Target, the NTP pyrophosphohydrolase MazG-like domain-containing protein from Devosiaceae: MKPDKDAAQAQLAALTRAVGQVSDTYATRCDIDRDRDWAALKLSEETGELVAAFLKTTGRGRRAGESEDGLRQALEDEAADVLAMLLIFAKQNGIDLTAALERKWFRYLT

Starting nanobody, numbered sequentially along the chain: QVQLVETGGGLVQPGGSLRLSCTASGFTFRYTLMNWVRQAPGKGLEWLSRIIPKNGKAKYADSVKGRFTISRDNAKNTLYLQMNSLQPDDTAVYFCARERLFAFGGLGALDSWGQGTQVTVSS

The predicted pose of the binder on its target:
């Protein structure tokens, strides 16, 4: 069952706009130089932090006394960071994520 | 793995100066807001200063404004705190800390800490 293309694109565009506004506010307040490499390097870093947070939830990582709820919230926050940075990266590089998914993944749906 | 290592603490007389260093690794230091925090004996954590990823634009707690200067060298992944006109109540363990992405400040925004370096101001 293939996703509705127009609905998927509209949802991704809305999320990209929202995270982009947060990024713009942050960069203005903090004078962040979002140069050519910024989004790619932050995406890579946040992905590593997501994996580290995941390992902690399974007892495979350095823990500093976090509760189970705290570990779960950290995992969710890192997942949000990865998604936000991927959307920002895609916009910055002119990537149509829905089209790429259709070409690379959805072609295997019946 | 994120690592932050503070150095440069020690014993100094009142009115003296010290320069603290914090060497960072395991993250993109040049894109990251960095902070200094201290903990005096028997006291809670006190936020001191925050610097944007570029050198020069910073904020300070009123207790240190005009006496302390935060700076950074992004090529060396190093954060600095120049402390002048030190007084006995500046005695504390001093920590550098990394600020979480999109966190907008405060002690709760700090997600990684060094081991700290002791500063003692005494006659």
């Amino acid at each position: 069952m293939k996703p509705d293309k127009d609905a998927a694109q509209a949802q991704l565009a809305a999320l990209t706009r929202a995270v982009g506004q947060v990024s713009d506010t942050y960069a203005t307040r903090c004078d962040i130089d979002r140069d050519r490499d910024w989004a790619a390097l932050k995406l890579s870093e946040e992905t590593g932090e997501l994996v580290a947070a995941f390992l902690k939830t399974t007892g495979r990582g350095r823990r500093a006394g976090e509760s189970e709820d705290g570990l779960r919230q950290a995992l969710e926050d890192e997942a949000a960071d990865v998604l936000a940075m991927l959307l920002i990266f895609a916009k910055q590089n002119g990537i149509d994520l829905t089209a790429a998914l259709e070409r690379k993944w959805f072609r295997y749906l019946t | 793995q994120v690592q932050l290592v503070e150095t440069g603490g020690g014993l100094v007389q009142p009115g003296g100066s010290l320069r603290l260093s914090c060497t960072a690794s395991g993250f993109t230091f040049r894109y990251t807001l960095m902070n200094w925090v201290r903990q005096a004996p028997g006291k809670g954590l006190e936020w001191l200063s925050r610097i944007i990823p570029k050198n020069g634009k910073a904020k300070y707690a009123d207790s240190v404004k005009g006496r302390f200067t935060i700076s950074r060298d992004n090529a060396k992944n190093t954060l600095y705190l120049q402390m002048n006109s030190l007084q006995p109540d500046d005695t504390a363990v001093y920590f550098c800390a990394r600020e979480r992405l999109f966190a907008f400040g405060g002690l709760g925004a700090l997600d990684s800490w060094g081991q700290g370096t002791q500063v003692t101001v005494s006659s």

All structures and effects on binding described here are computed predictions, not measurements.

## Candidate 1: T28G and L33N

Both mutations fall in CDR1, where T28 hydrogen-bonds to target E45 through its side chain and backbone, and L33 rests against target C30. The pair is predicted to be damaging, so the starting design remains the baseline. G28 keeps only the backbone bond, while N33 still meets C30 and adds a hydrogen bond to target Y26. The cost may come from losing the threonine hydroxyl, placing an amide beside cysteine, or both.

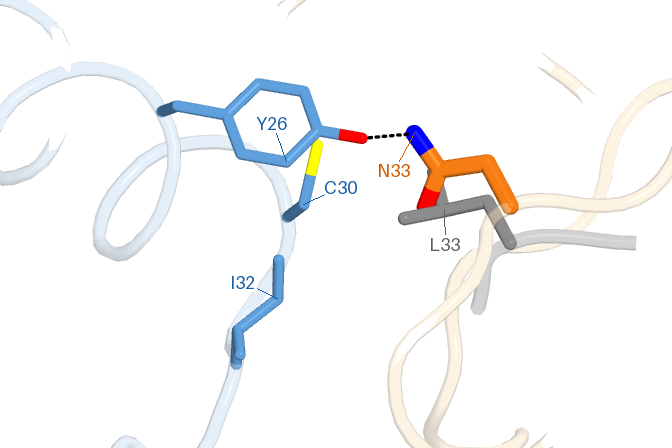
L33N, with the old side chain in gray, the new one in orange, and target Y26, C30 and I32 in blue. Throughout, dashed lines are the polar contacts of just the one model drawn; only those that persist from model to model count as bonds in the text.

## Candidate 2: Y31F and A103K

Y31 in CDR1 hydrogen-bonds to target D35 and lies against W38, L41 and K42, whereas A103 in CDR3 only grazes target Y26. The modelled interaction gets weaker. F31 loses the D35 bond and the K42 contact, and K103 remains peripheral. The missing hydroxyl is a plausible cause, though the lysine may contribute. New salt bridges from binder R30 and R100 to target D35 and E78 apparently do not compensate.

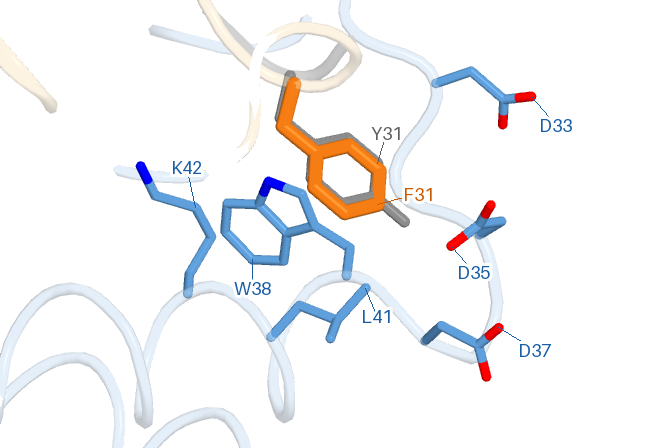
Y31F among target D35, W38, L41 and K42.

## Candidate 3: T28D and F102W

This candidate replaces T28, the partner of target E45, and F102 in CDR3, which covers target V22, S23 and Y26. The predicted effect is negative. D28 loses both hydrogen bonds and brings a negative charge near E45. W102 reaches further, to target W38, M85 and I88, but charge repulsion or the bulk of the indole may outweigh that added contact.

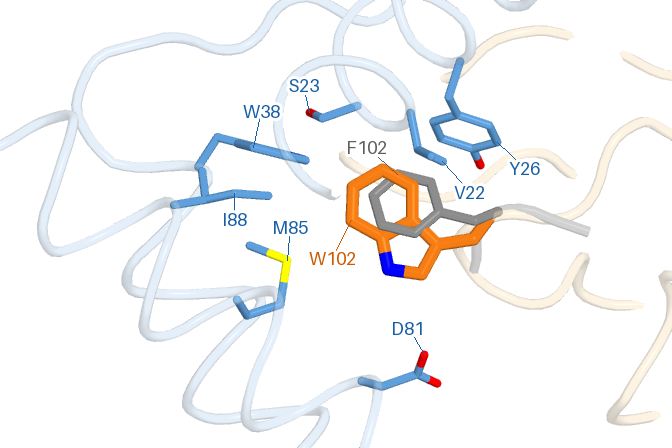
F102W with target V22, S23, Y26, W38, M85 and I88.

## Candidate 4: I52F

I52 in CDR2 sits against C30 and D31, where a target helix gives way to a loop. Phenylalanine is predicted to be tolerated, and the baseline keeps isoleucine. The ring touches the same residues, suggesting that there is room for a larger hydrophobic group but little to gain from it.

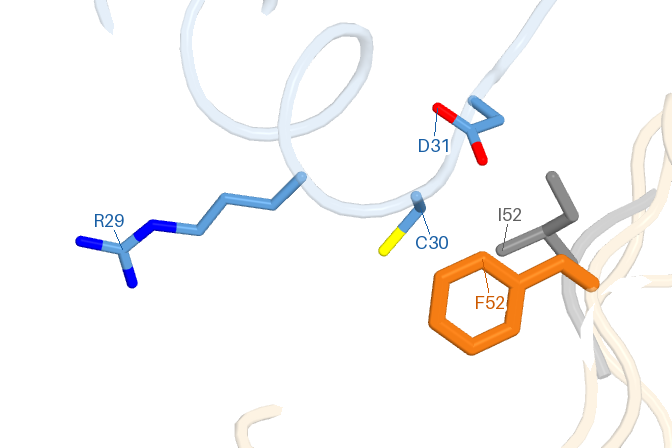
I52F beside target R29, C30 and D31.

## Candidate 5: R30A and K54H

Two basic residues at the edge of the interface change: R30 in CDR1 brushes target D37 and L41, and K54 in CDR2 brushes target D31 and D33. Replacing them is expected to hurt. A30 has no lasting contact, and H54 only just reaches D33. These slight contacts explain little, although positive charge near the target's aspartates may be useful at a distance.

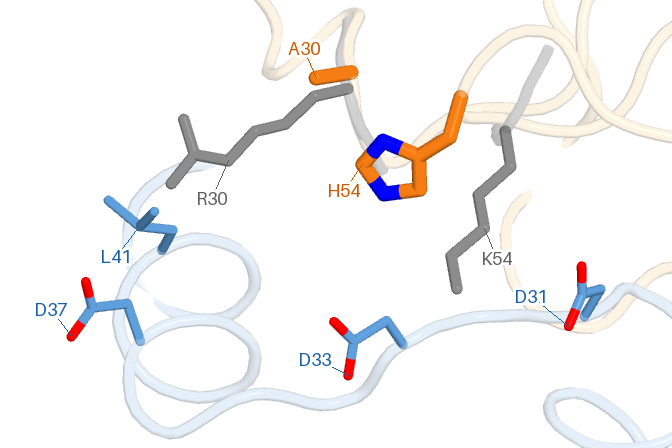
R30A and K54H with target D31, D33, D37 and L41.

## Candidate 6: F102L and F104N

Both CDR3 rings lie along a target helix, F102 on V22, S23 and Y26, and F104 on T25, Y26 and R29. The mutations are predicted to be advantageous and enter the baseline. L102 retains V22 and Y26, N104 rests against R29, and the backbones of binder L102 and A103 now hydrogen-bond to R29. Binder L101 shifts from target K42, E46 and M85 to Y26. Smaller side chains may let the loop settle where its backbone can engage the arginine, though neither mutation can be credited alone.

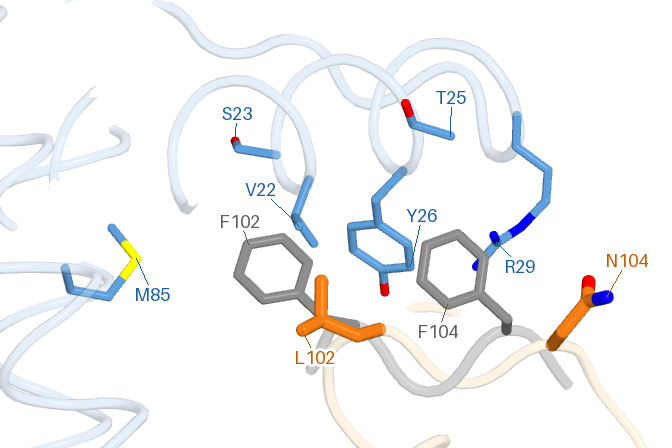
F102L and F104N along target V22, S23, T25, Y26 and R29.

## Candidate 7: L33F and L102F

Phenylalanine replaces both L33, which contacts target C30, and L102, which touches target V22 and Y26 and bonds through its backbone to R29. The predicted effect is strongly negative. No reliable binding arrangement emerges, so contacts cannot explain the result. Crowding by the larger rings is one possibility.

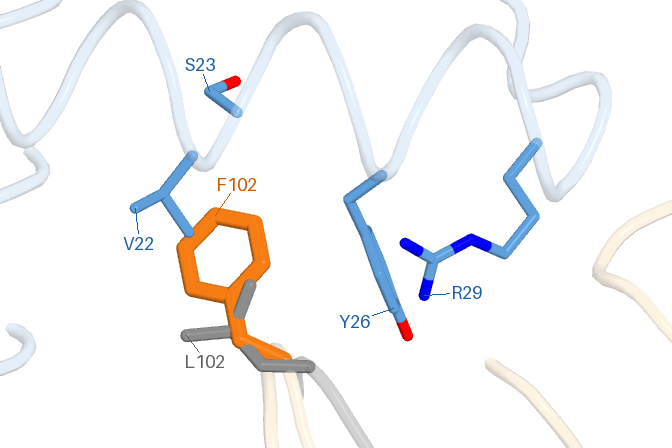
L102F with target V22, S23, Y26 and R29.

## Candidate 8: T28H and L101F

In the baseline, T28 hydrogen-bonds to target E45, and L101 in CDR3 leans on target Y26. The modelled interaction gets stronger, and both mutations are carried forward. H28 keeps the backbone bond to E45, lies against target L41 and E45, and bonds to the backbone of L41. F101 holds Y26 while also reaching target K42, E46 and M85, although binder Y31 loses its K42 contact. Fuller packing across the target helices is a likely reason, with the share of each mutation unresolved.

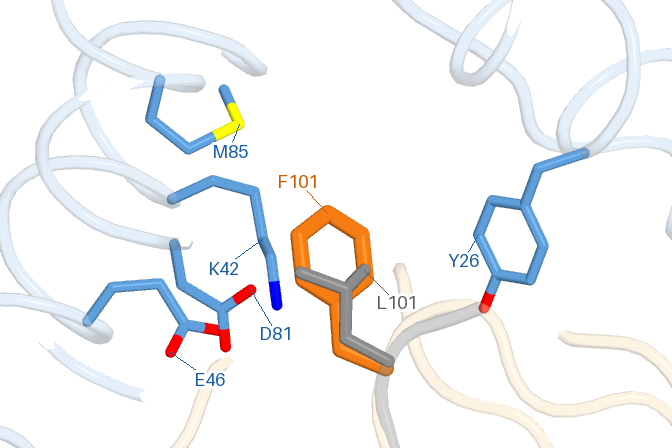
L101F among target Y26, K42, E46, D81 and M85.

## Candidate 9: L102F

L102, with its contacts to target V22 and Y26 and its backbone bond to R29, now changes alone. Restoring the original phenylalanine is predicted to be damaging. The ring adds target S23, but the backbone bond disappears and binder N104 no longer rests on R29. This suggests that a ring here keeps CDR3 from fitting closely around the arginine.

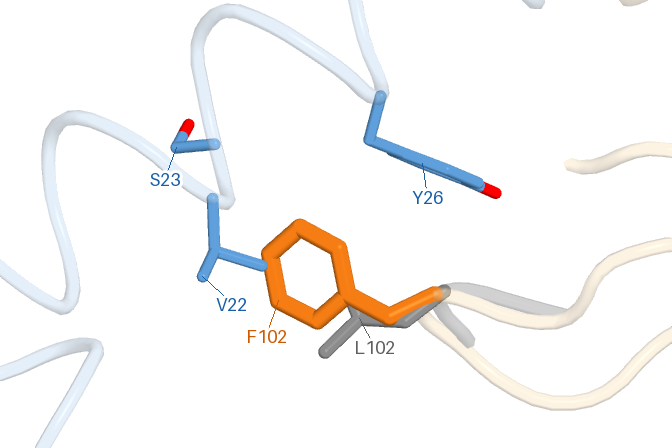
L102F against target V22, S23 and Y26.

## Candidate 10: N55S

N55 in CDR2 has no persistent target contact in this baseline. Serine is expected to make little difference and is not kept. S55 hydrogen-bonds to target D31, and binder K54 comes against target D33. A bond at the rim may gain little because water can satisfy the same groups.

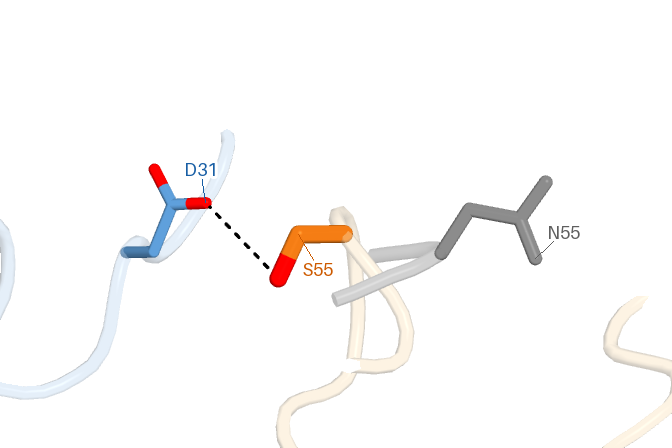
N55S next to target D31.

## Candidate 11: H28I and L102F

H28 contacts and hydrogen-bonds to target L41 and E45, while L102 engages target V22, Y26 and R29. Together the mutations are expected to hurt. I28 keeps just the backbone bond to E45, and binder positions 102 and 104 again lose contacts with R29. Since L102F is unfavorable alone, this result says little about isoleucine at 28.

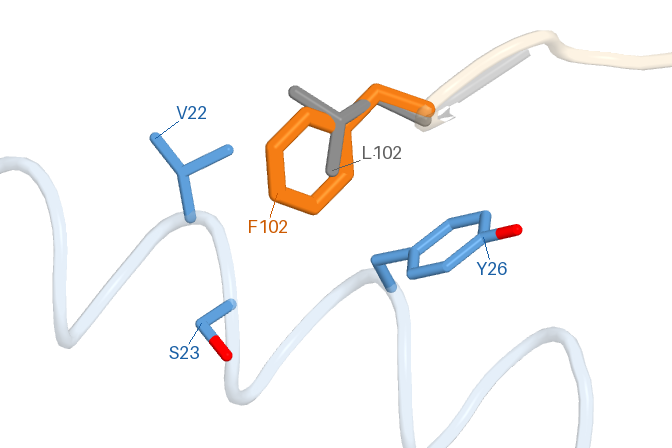
L102F and the neighboring target residues V22, S23 and Y26.

## Candidate 12: I52G and L102F

This pair removes the I52 side chain from target C30 and D31 and enlarges L102 beside target V22, Y26 and R29. The modelled interaction weakens. G52 scarcely reaches C30, F102 lacks the backbone bond to R29, and binder N104 loses both its hydrogen bond and its packing there. Glycine may leave a gap, but L102F could account for the decline by itself.

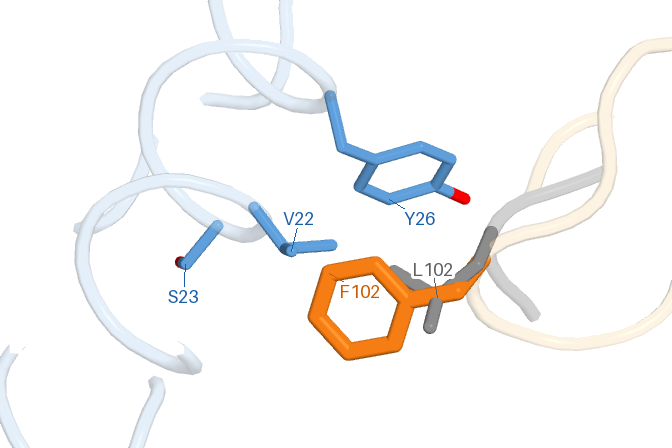
L102F facing target V22, S23 and Y26.

## Candidate 13: L33W and L102M

L33 lies on target C30, and L102 on target V22 and Y26 with its backbone bonded to R29. This combination is predicted to be severely damaging. W33 keeps C30 and hydrogen-bonds to Y26, but M102 retains only Y26. Binder F101 loses its contact with Y26, and N104 its packing against R29. The large indole may displace CDR3, or methionine may fit the helix less well than leucine.

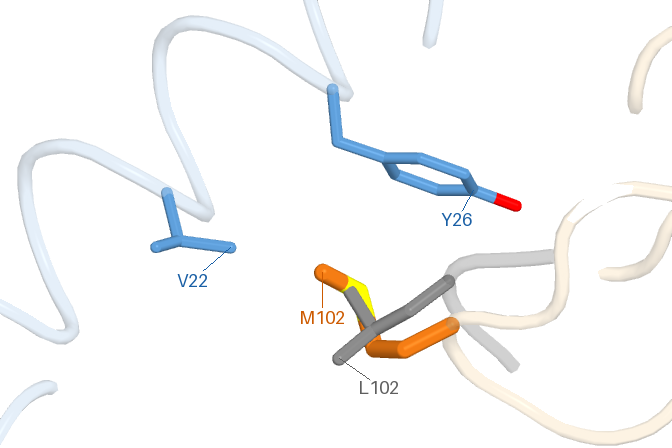
L102M beside target V22 and Y26.

## Candidate 14: L33D and R50M

Both binder residues are near target C30, with L33 in direct contact and R50 of CDR2 just within reach. The modelled interaction gets much weaker, and the placement of the binder is too uncertain to assign contacts. Burying a carboxylate where leucine sits could be costly, though losing the arginine may also matter.

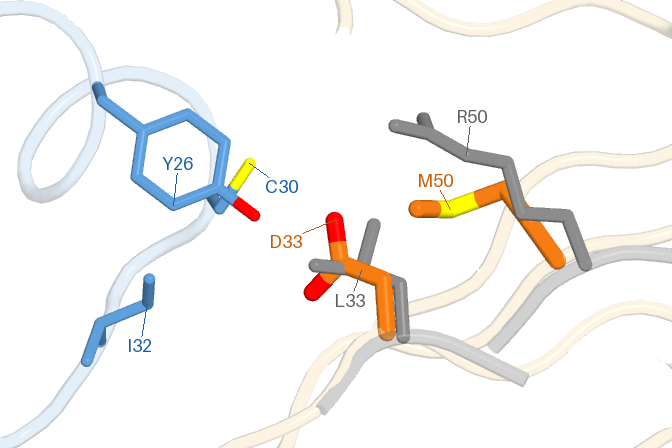
L33D and R50M with target Y26, C30 and I32.

## Candidate 15: L33Y and L102I

Tyrosine replaces L33 at target C30, and isoleucine replaces L102 at target V22, Y26 and R29. The pair is expected to hurt considerably. Y33 touches both Y26 and C30, while I102 keeps the side-chain contacts but loses the backbone bond to R29. Binder Y31, I52 and N104 lose packing against target D35, D31 and R29, respectively. Changes across all three loops suggest that bulk at 33 or altered branching at 102 shifts how the binder sits.

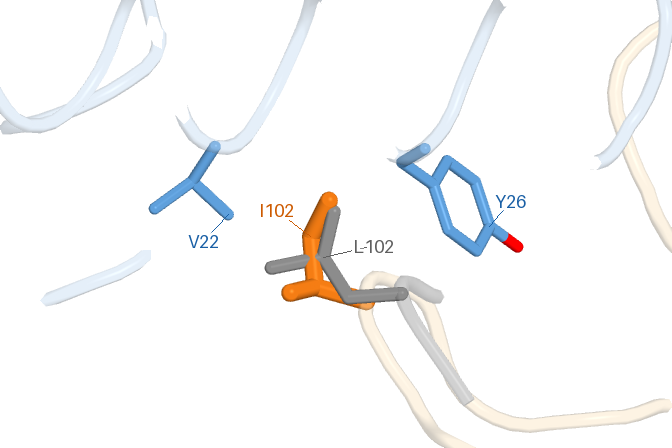
L102I with target V22 and Y26.

## Candidate 16: I52L

I52, against target C30 and D31, is exchanged for its isomer. The predicted effect is positive, and L52 joins the baseline. Leucine itself contacts only C30, but binder K54 now lies against target D31 and D33, and the backbone of binder N55 hydrogen-bonds to D31. Moving the side-chain branch away from the backbone while keeping the same size may let the rest of CDR2 approach the target loop.

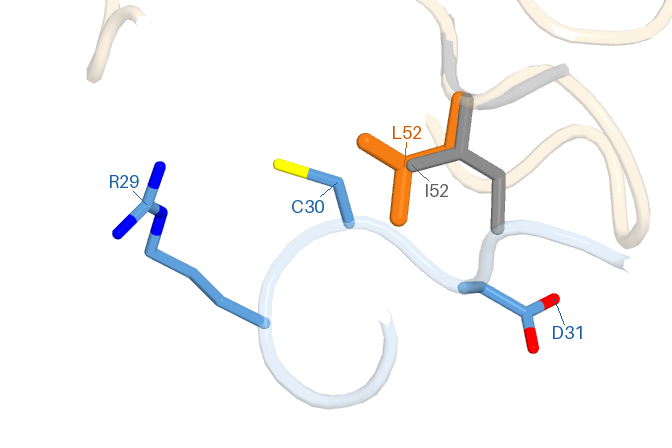
I52L near target R29, C30 and D31.

## Candidate 17: L102V and A103E

The backbones of L102 and A103 both bond to target R29, and the leucine also covers target V22 and Y26. These mutations are predicted to be highly damaging. E103 forms a salt bridge with R29, yet V102 has no stable contact, binder N104 lets go of R29, and F101 loses target M85. Valine may be too short, or the new charge pair may pull the loop out of position.

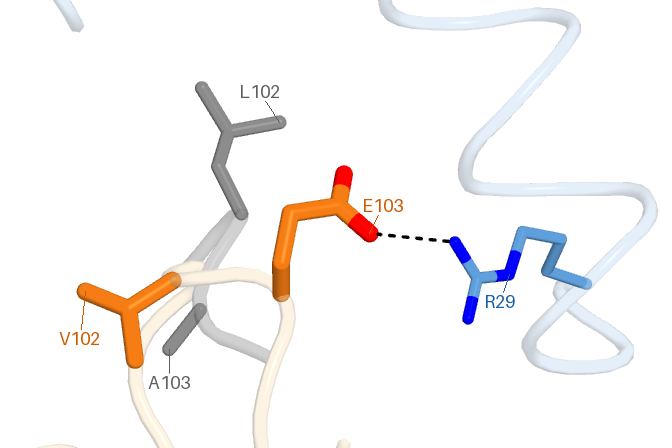
L102V and A103E at target R29, with the old binder overlaid on the new pose.

## Candidate 18: N55F and N104L

N55 now hydrogen-bonds to target D31 through both backbone and side chain, and N104 bonds to and rests against target R29. The hydrophobic replacements are predicted to be tolerated, leaving the baseline unchanged. F55 lies against D31, L104 only skims R29, and binder L102 loses its bond to R29. Meanwhile binder L52 gains contact with D31 and K54 forms a backbone-to-backbone bond with it, which may offset the losses.

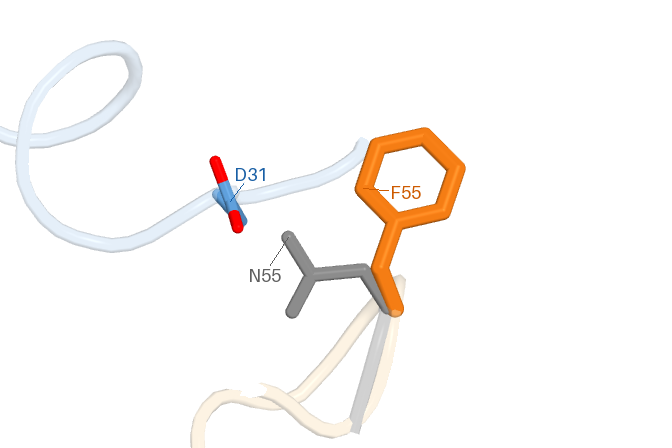
N55F beside target D31.

## Candidate 19: H28I

H28 lies against target L41 and E45, with a backbone bond to E45. On its own, isoleucine has a neutral predicted effect, and histidine stays. I28 preserves the backbone bond but not the side-chain contacts, while binder Y31 gains a hydrogen bond to the backbone of target W38. The histidine ring therefore seems dispensable. That hints at a larger role for L101F in candidate 8, without proving it.

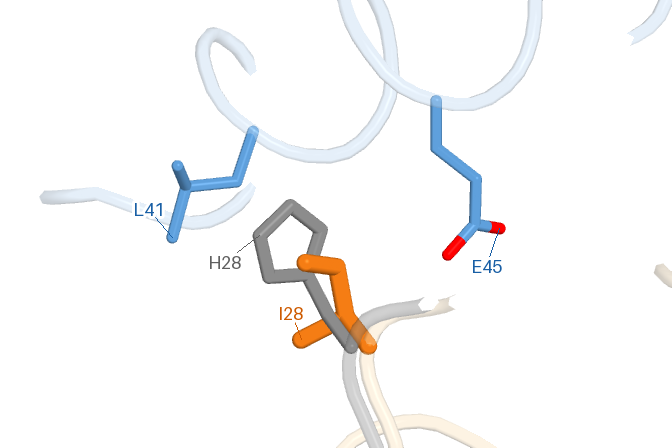
H28I with target L41 and E45.

## The resulting design

The best design is candidate 16, which carries T28H, I52L, L101F, F102L and F104N. It is predicted to bind far better than the starting nanobody, and its interface is modelled with confidence.

Final sequence: QVQLVETGGGLVQPGGSLRLSCTASGFHFRYTLMNWVRQAPGKGLEWLSRILPKNGKAKYADSVKGRFTISRDNAKNTLYLQMNSLQPDDTAVYFCARERFLANGGLGALDSWGQGTQVTVSS

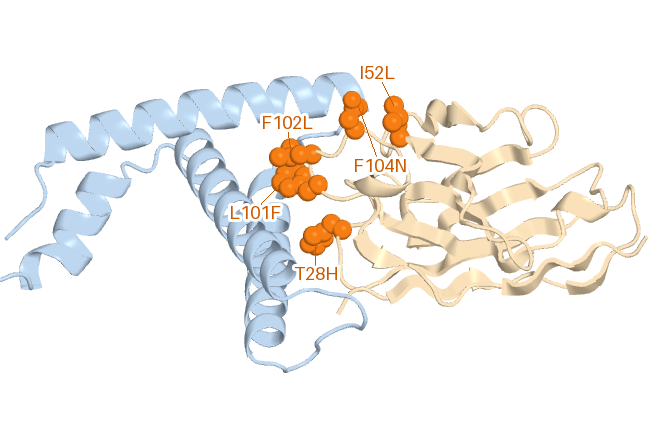
The final complex, with the target in pale blue, the binder in pale orange, and side chains that differ from the start as orange spheres.

## What the predictions favor

In CDR3, the predictions favor leucine at 102 against target V22 and Y26, with the loop backbone free to bond to target R29. Phenylalanine there is unfavorable alone, and tryptophan, methionine, isoleucine and valine appear only in unfavorable pairs. The best arrangement also has an aromatic F101 spanning target Y26, K42, E46 and M85, a small A103, and N104 against R29, although none of these is tested in isolation.

In CDR1, keep a medium-sized aliphatic residue at 33 against target C30. Every candidate with an aromatic or acidic residue there fares much worse, though each also carries a second mutation. Y31, with its hydrogen bond to target D35, also looks worth keeping. Position 28 accepts histidine or isoleucine, both of which preserve the backbone bond to target E45, while glycine and aspartate warrant caution.

In CDR2, leucine is preferred at 52, apparently because it lets neighboring residues meet target D31 and D33. A basic K54 suits this acidic loop and forms a salt bridge with D33 in the final model, while position 55 is permissive. Overall, the predictions favor side chains that let the binder's loops sit close to the target, and argue against adding bulk or a salt bridge at the expense of that fit.